# Side-chain preferences at a helical site on a Trichoderma protein

The HTH CENPB-type domain-containing protein from Trichoderma presents a largely helical surface on which aromatic and aliphatic side chains lie among charged ones. A binder must cover the nonpolar groups while leaving the charges either paired or solvated. This problem was examined through a ranked series of variants of a 93-residue minibinder.

Target sequence: MPEYTEDNVLSALKDIESGLSQRKASQRWKVPRATLQKRLSGGVTRRQANEHKQRLSKDKEHHLAQWILASDELGFPPSYQEVRDFAAKVVKAGGDDEPLGKAWLENFIRRNTQLKNVKWPHLKGAEGAS

Starting binder: MIELSEERKKRYIKHMKAFLANALQAAGGLPEVLEDAKKEFRKLFGLVKGLPKEGERMVKVADLLYKRYGKKAADMTLDEVDKLVEEAFKEVQ

Co-folded model of the target and the binder:
Amino acid sequence: MPEYTEDNVLSALKDIESGLSQRKASQRWKVPRATLQKRLSGGVTRRQANEHKQRLSKDKEHHLAQWILASDELGFPPSYQEVRDFAAKVVKAGGDDEPLGKAWLENFIRRNTQLKNVKWPHLKGAEGAS
Amino acid sequence: MIELSEERKKRYIKHMKAFLANALQAAGGLPEVLEDAKKEFRKLFGLVKGLPKEGERMVKVADLLYKRYGKKAADMTLDEVDKLVEEAFKEVQ
């Protein structure tokens, strides 16, 4: 059962627009961060959002991409999960504790076209299984 | 061991310096990010012939800058941290 009201959500969103972090707004108004994230995206499902939502700044994404490119050049690019895990820690370091989903990773690769030729390691056997 | 041309080694080091800058800035908010990056430097540079010393230099620069700036790095832009990394590499030769 949710502990929060629509008024709490609106108040949290107003504070976010005024510069309060999502984490602090969630804590102040006792609204789950996921609820605030859904409202900031317009209330659509993840599938319907189809937005270029960036949990990391463009510069942070570019720097993260350097690790991927360097690892790929050695023949050992990180897995999708390893990229998501590291990025999630960078996001958490900035105060955003929400996980990064599979859609974020796909959009991250799309936004960073230098990664288009990376030979991503899929699940063991995935290249032959699909 | 992997062999890279000198030109590719320079490009590889450049990419990893950018990765280090990202990890240093994040370490201001969550120090484990830098520890993960340091493990990655040791692993990846250890795979390339002629570069394990550069991997150790990456770790020394990471430790130096984290000692020097700590949490303050989170308040810097990545351009600022990139410059700190380049300057620190001149110190750690």

All structures and binding outcomes were predicted in silico, and none was measured. Each step mutated the baseline, the best binder up to that point, and was compared with it.

## Helix 1 and the central aromatic patch

The first step changed tyrosine 12 to phenylalanine, lysine 14 to glutamate and aspartate 82 to glutamate. Tyr12 had rested on target Ala70 and Leu74, Lys14 had no stable partner, and Asp82 had hydrogen-bonded to target His63. Together the mutations appeared to improve predicted binding, and all were carried forward. The new residues kept the same contacts, while binder His15 gained target Ala70. No single mutation could be credited.

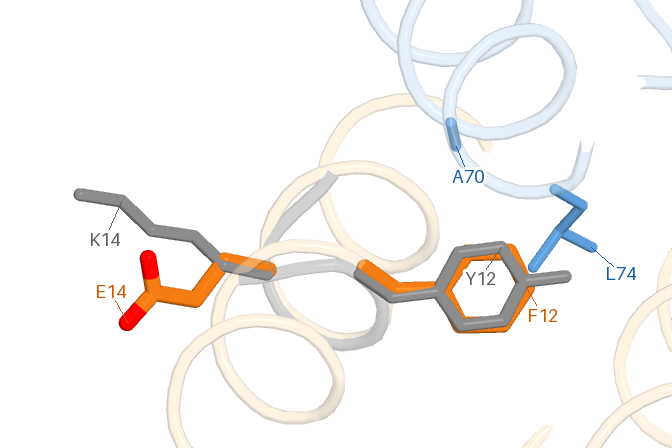
Tyrosine 12 to phenylalanine and lysine 14 to glutamate, with target Ala70 and Leu74 and the old binder overlaid on the new pose (old side chains gray, new orange, target residues blue). Each close-up shows one of several predicted models, with close polar atoms joined by dashes; only those that persist from model to model count as bonds in the text.

The second step changed phenylalanine 19, which lay against target Trp67 and Phe86, to arginine. This yielded a far looser predicted binder and was discarded. The model could not place the variant reliably, so its contacts were unknown. A charged group was probably a poor substitute for a ring between two aromatic residues.

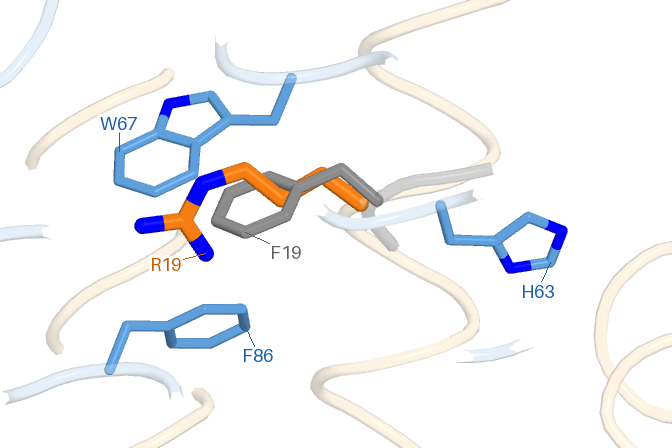
Phenylalanine 19 to arginine, with target His63, Trp67 and Phe86.

## Around target Lys60

The third step combined arginine 11 to histidine, phenylalanine 12 to tryptophan and asparagine 22 to tyrosine. On the target, Arg11 had paired with Glu73, Phe12 had covered Ala70 and Leu74, and Asn22 had touched His63 and hydrogen-bonded to the Lys60 backbone. The computed interface was much poorer than the baseline's. His11 lost the salt bridge, Trp12 added contacts, and Tyr22 spread across target Lys60, His63, Leu64, Phe86 and Val90. Crowding was plausible, although this step alone could not locate the fault.

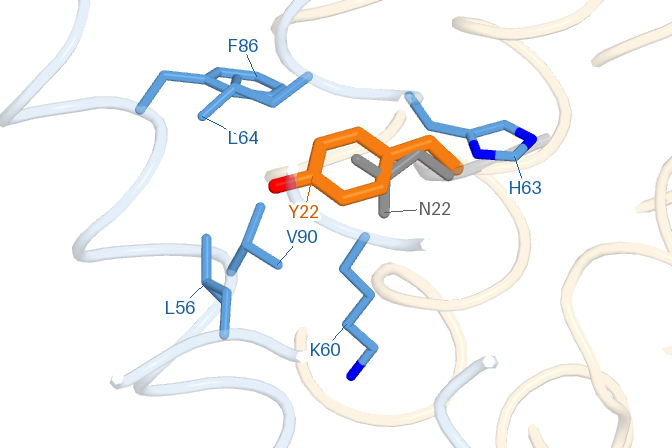
Asparagine 22 to tyrosine, with target Lys60, His63, Leu64, Phe86 and Val90.

The fourth step changed glutamine 25, hydrogen-bonded to target Lys60 and the backbone of target Ser18, to tyrosine. In its presence, predicted binding was greatly diminished. Tyr25 kept a bond to Lys60, lay against it and target Gly19, and bonded to the backbone at target Gly19 and Ser21. Binder Met16 moved from target Ala70 to Trp67, suggesting that accommodating the ring disturbed packing elsewhere.

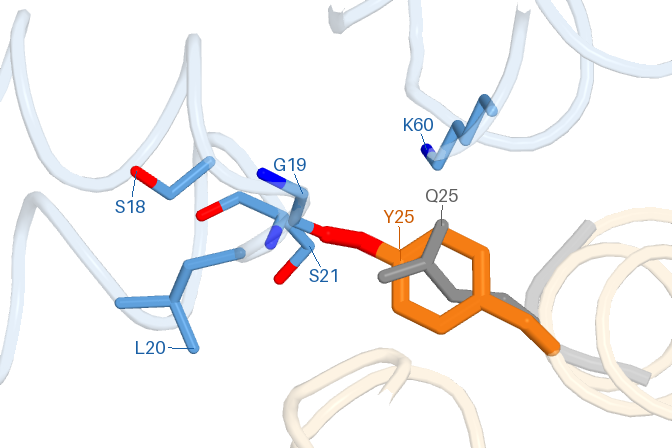
Glutamine 25 to tyrosine, with target Ser18, Gly19, Ser21 and Lys60.

The fifth step changed alanine 26, which sat against target Val90, to tyrosine. Modelled binding deteriorated sharply. Tyr26 reached target Lys60 and His63 as well, but the binder shifted, and its Asn22 lost the hydrogen bond to the Lys60 backbone. The space beside Val90 was probably too small for a ring.

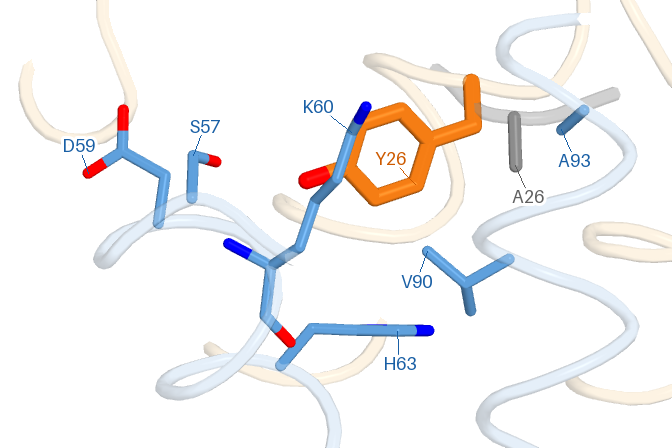
Alanine 26 to tyrosine, with target Lys60, His63 and Val90.

## The target helix from Gln66 to Glu73

The sixth step changed histidine 15 to arginine. The histidine had touched target Gln66 and Ala70, hydrogen-bonding to the former. By the model's reckoning the variant was a stronger binder, and it became the baseline. Arg15 gave up that bond but lay along target Gln66, Leu69 and Ala70 and formed a salt bridge with Glu73. Its long, flexible chain probably covered this helix more fully.

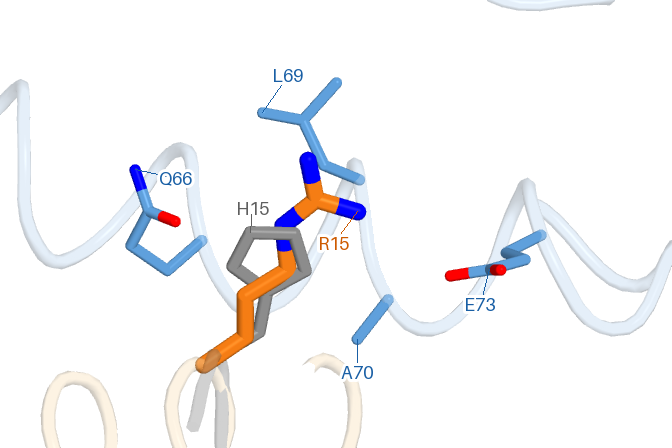
Histidine 15 to arginine, with target Gln66, Leu69, Ala70 and Glu73.

The seventh step changed arginine 15, with those four partners, to leucine. The mutation appeared to impair predicted binding severely. Leu15 retained target Gln66 and Ala70 but reached neither Leu69 nor Glu73, suggesting that a short, branched chain could not span the site.

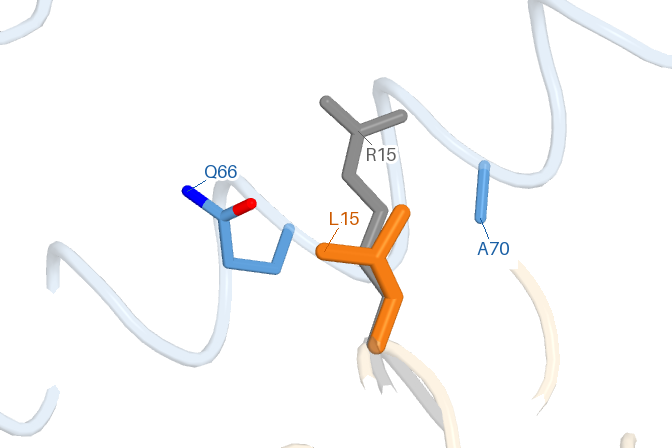
Arginine 15 to leucine, with target Gln66 and Ala70 and the old binder overlaid on the new pose.

The eighth step combined arginine 15 to lysine, alanine 18 to methionine and leucine 47 to phenylalanine. On the target, Arg15 had stretched from Gln66 to Glu73, Ala18 had met His63 and Gln66, and Leu47 had touched Phe76. The result was a predicted binder roughly equivalent to the baseline, which was retained. All three positions kept their packing partners, although neither Lys15 nor binder Arg11 now paired with Glu73. Packing at position 15 may therefore have mattered more than the salt bridge.

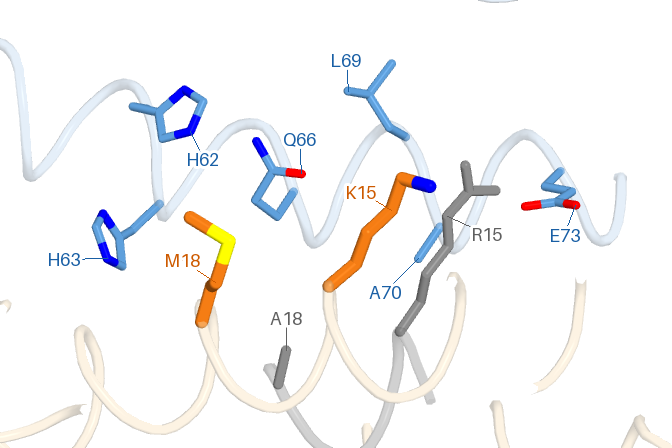
Arginine 15 to lysine and alanine 18 to methionine, with target His63, Gln66, Leu69, Ala70 and Glu73.

The ninth step changed only arginine 11, a partner of target Glu73, to histidine. The computed interface was about equal to the baseline's. His11 made no lasting contact with the target, and binder Arg8 and Arg15 probably sufficed to balance the glutamate.

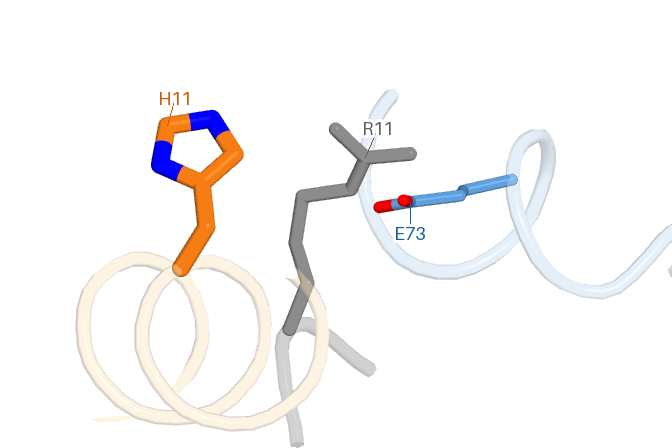
Arginine 11 to histidine, with target Glu73.

The tenth step changed alanine 18, beside target His63 and Gln66, to serine. Predicted binding appeared essentially unaffected. The serine kept both contacts, and these polar neighbours presumably tolerated a small hydroxyl group.

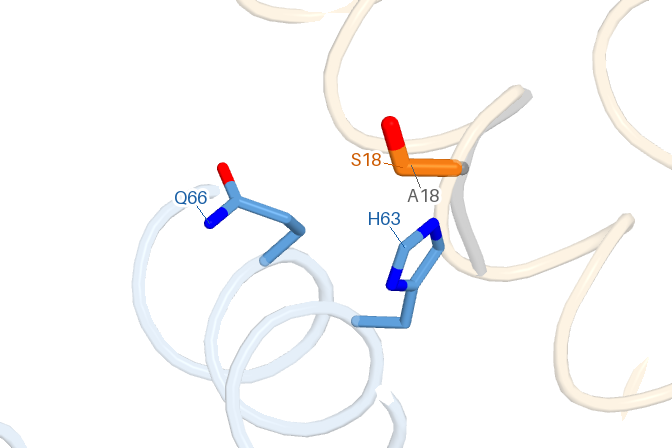
Alanine 18 to serine, with target His63 and Gln66.

## Nonpolar surfaces from target Ala70 to Val90

The eleventh step combined isoleucine 2 to tryptophan, leucine 47 to tyrosine and glutamate 82 to leucine. On the target, Ile2 had covered Leu74 and Phe76, Leu47 had touched Phe76, and Glu82 had hydrogen-bonded to His63. Modelled binding deteriorated. Trp2 exchanged its packing for a hydrogen bond to the Leu74 backbone, Tyr47 stayed on Phe76, and Leu82 lost His63. The loss at either position 2 or position 82 could have contributed.

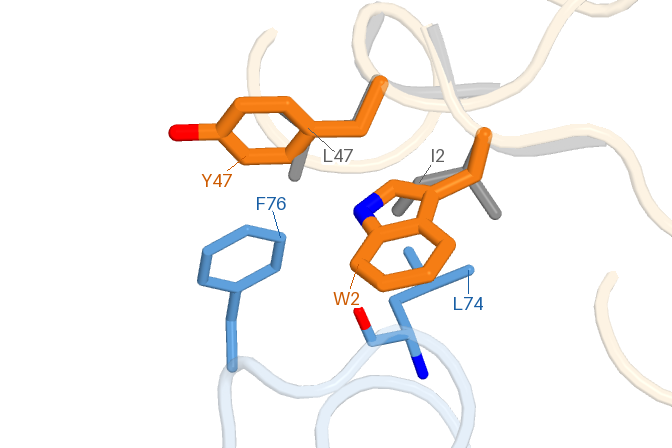
Isoleucine 2 to tryptophan and leucine 47 to tyrosine, with target Leu74 and Phe76.

The twelfth step changed alanine 37, which only grazed target Phe86, to phenylalanine. The model judged this variant a weaker binder than the baseline. Phe37 settled against Phe86, but binder Val33 and Asp36 lost their contacts with it. The larger residue seemed to displace existing packing.

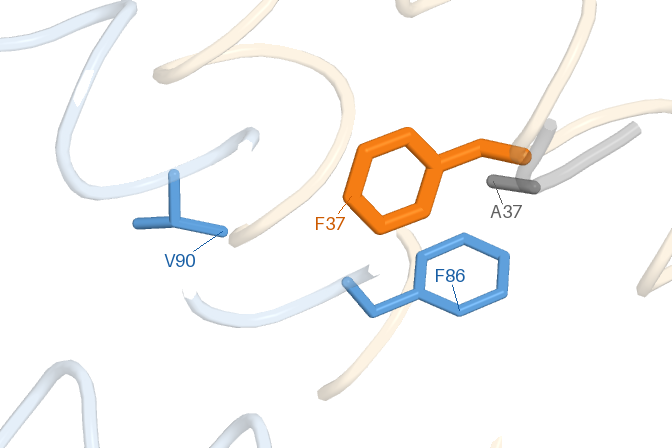
Alanine 37 to phenylalanine, with target Phe86 and Val90.

The thirteenth step combined arginine 15 to phenylalanine, alanine 26 to leucine and glutamate 82 to aspartate. The old residues had engaged the target's Gln66 to Glu73 stretch, Val90 and His63, respectively. The combination appeared to impair predicted binding greatly. Phe15 kept only target Leu69 and Ala70, Leu26 left Val90 for target Lys60, and Asp82 had no stable partner. Bulk at position 26 was again suspect, though its effect was not isolated.

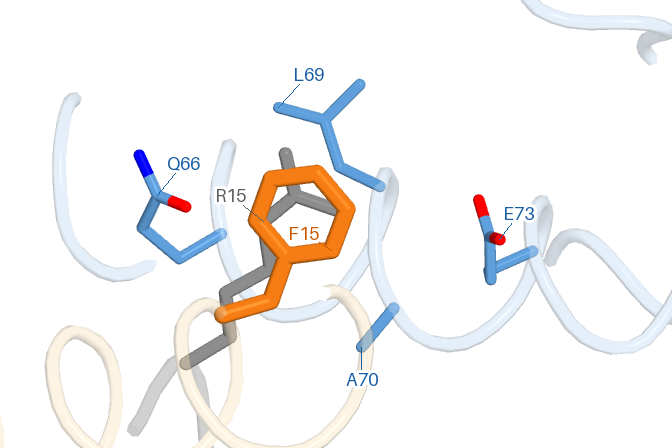
Arginine 15 to phenylalanine, with target Gln66, Leu69, Ala70 and Glu73.

The fourteenth step changed phenylalanine 12, seated on target Ala70 and Leu74, to tryptophan. This yielded a predicted binder comparable to the baseline. Trp12 added a hydrogen bond to the Ala70 backbone and contact with target Glu73, perhaps offset by the lost salt bridge of binder Arg15. With His11 and Trp12 each tolerated alone, albeit on a later baseline, Tyr22 became the likeliest cause of the third step's decline.

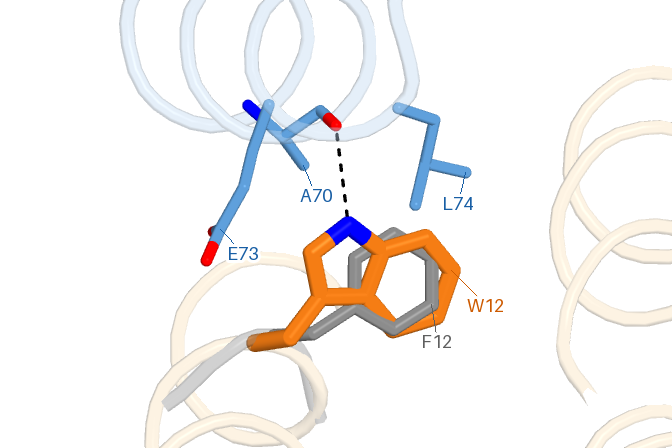
Phenylalanine 12 to tryptophan, with target Ala70, Glu73 and Leu74 and the old binder overlaid on the new pose.

The fifteenth step combined isoleucine 2 to arginine, arginine 11 to lysine and valine 48 to serine. On the target, Ile2 had touched Leu74 and Phe76, Arg11 had paired with Glu73, and Val48 had met Leu74. The computed interface was poorer than the baseline's. Arg2 kept only Leu74, Ser48 scarcely reached it, and neither Lys11 nor binder Arg15 paired with Glu73. Thinner nonpolar cover around Leu74 was one plausible explanation.

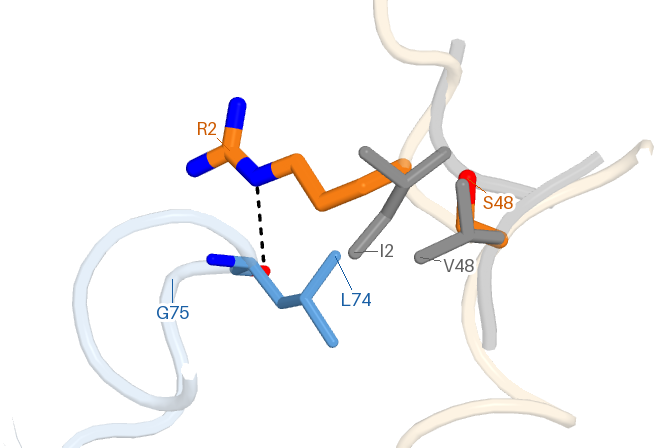
Isoleucine 2 to arginine and valine 48 to serine, with target Leu74 and Gly75 and the old binder overlaid on the new pose.

## The target helix from Lys60 to Ala70

The sixteenth step changed asparagine 22, which touched target His63 and bonded to the Lys60 backbone, to leucine. With this mutation predicted binding was enhanced, and the variant became the baseline. Leu22 nestled against target Lys60, His63 and Leu64. Nonpolar contact from a medium-sized side chain apparently outweighed the lost hydrogen bond without imposing the bulk of tyrosine.

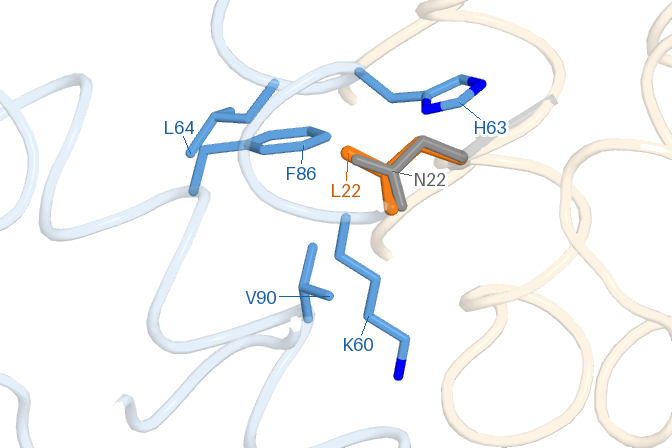
Asparagine 22 to leucine, with target Lys60, His63, Leu64, Phe86 and Val90.

The seventeenth step changed arginine 15, which lay along target Gln66, Leu69 and Ala70 and paired with Glu73, to methionine. Modelled binding held about steady, and the baseline was kept. Met15 preserved the packing without the salt bridge, supporting the inference that reach and flexibility mattered more than charge.

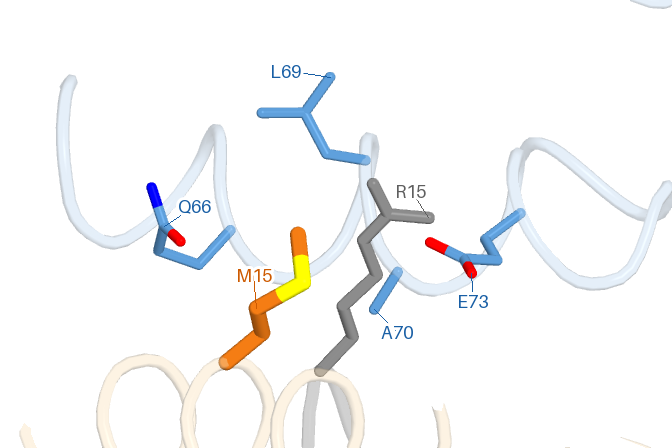
Arginine 15 to methionine, with target Gln66, Leu69, Ala70 and Glu73.

## The interface as a whole

The best design came from the sixteenth step and differed from the start by Phe12, Glu14, Arg15, Leu22 and Glu82. Its interface was modelled with confidence, and its predicted binding was far better than that of the starting binder.

Final binder: MIELSEERKKRFIERMKAFLALALQAAGGLPEVLEDAKKEFRKLFGLVKGLPKEGERMVKVADLLYKRYGKKAADMTLDEVEKLVEEAFKEVQ

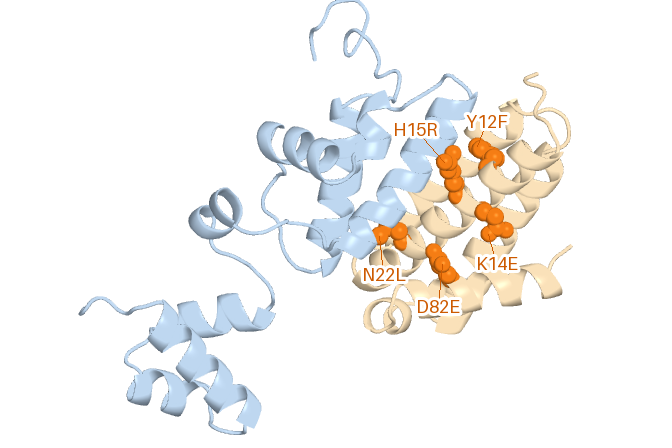
The final complex, with the target pale blue, the binder pale orange and side chains that differ from the start as orange spheres.

The predictions favored an interface carried by binder helix 1. It had an aromatic ring at position 19 against target Trp67 and Phe86, another at 12 over target Ala70 and Leu74, and a medium aliphatic residue at 22 reaching target Leu64. Position 15 suited a long, flexible chain spanning target Gln66, Leu69 and Ala70, whereas positions 11 and 18 tolerated the substitutions tried.

Less directly, the predictions favored nonpolar residues at binder positions 2 and 48 and a hydrogen-bonding partner for target His63 at 82. Salt bridges from binder Arg8 to target Glu73, and from binder Glu32 and Asp36 to target Lys89, were present but never tested by mutation. The binder changes predicted to be worth avoiding were arginine at 19, leucine at 15, and large rings at 25, 26, 37 and probably 22, where added contacts came with the loss of existing ones.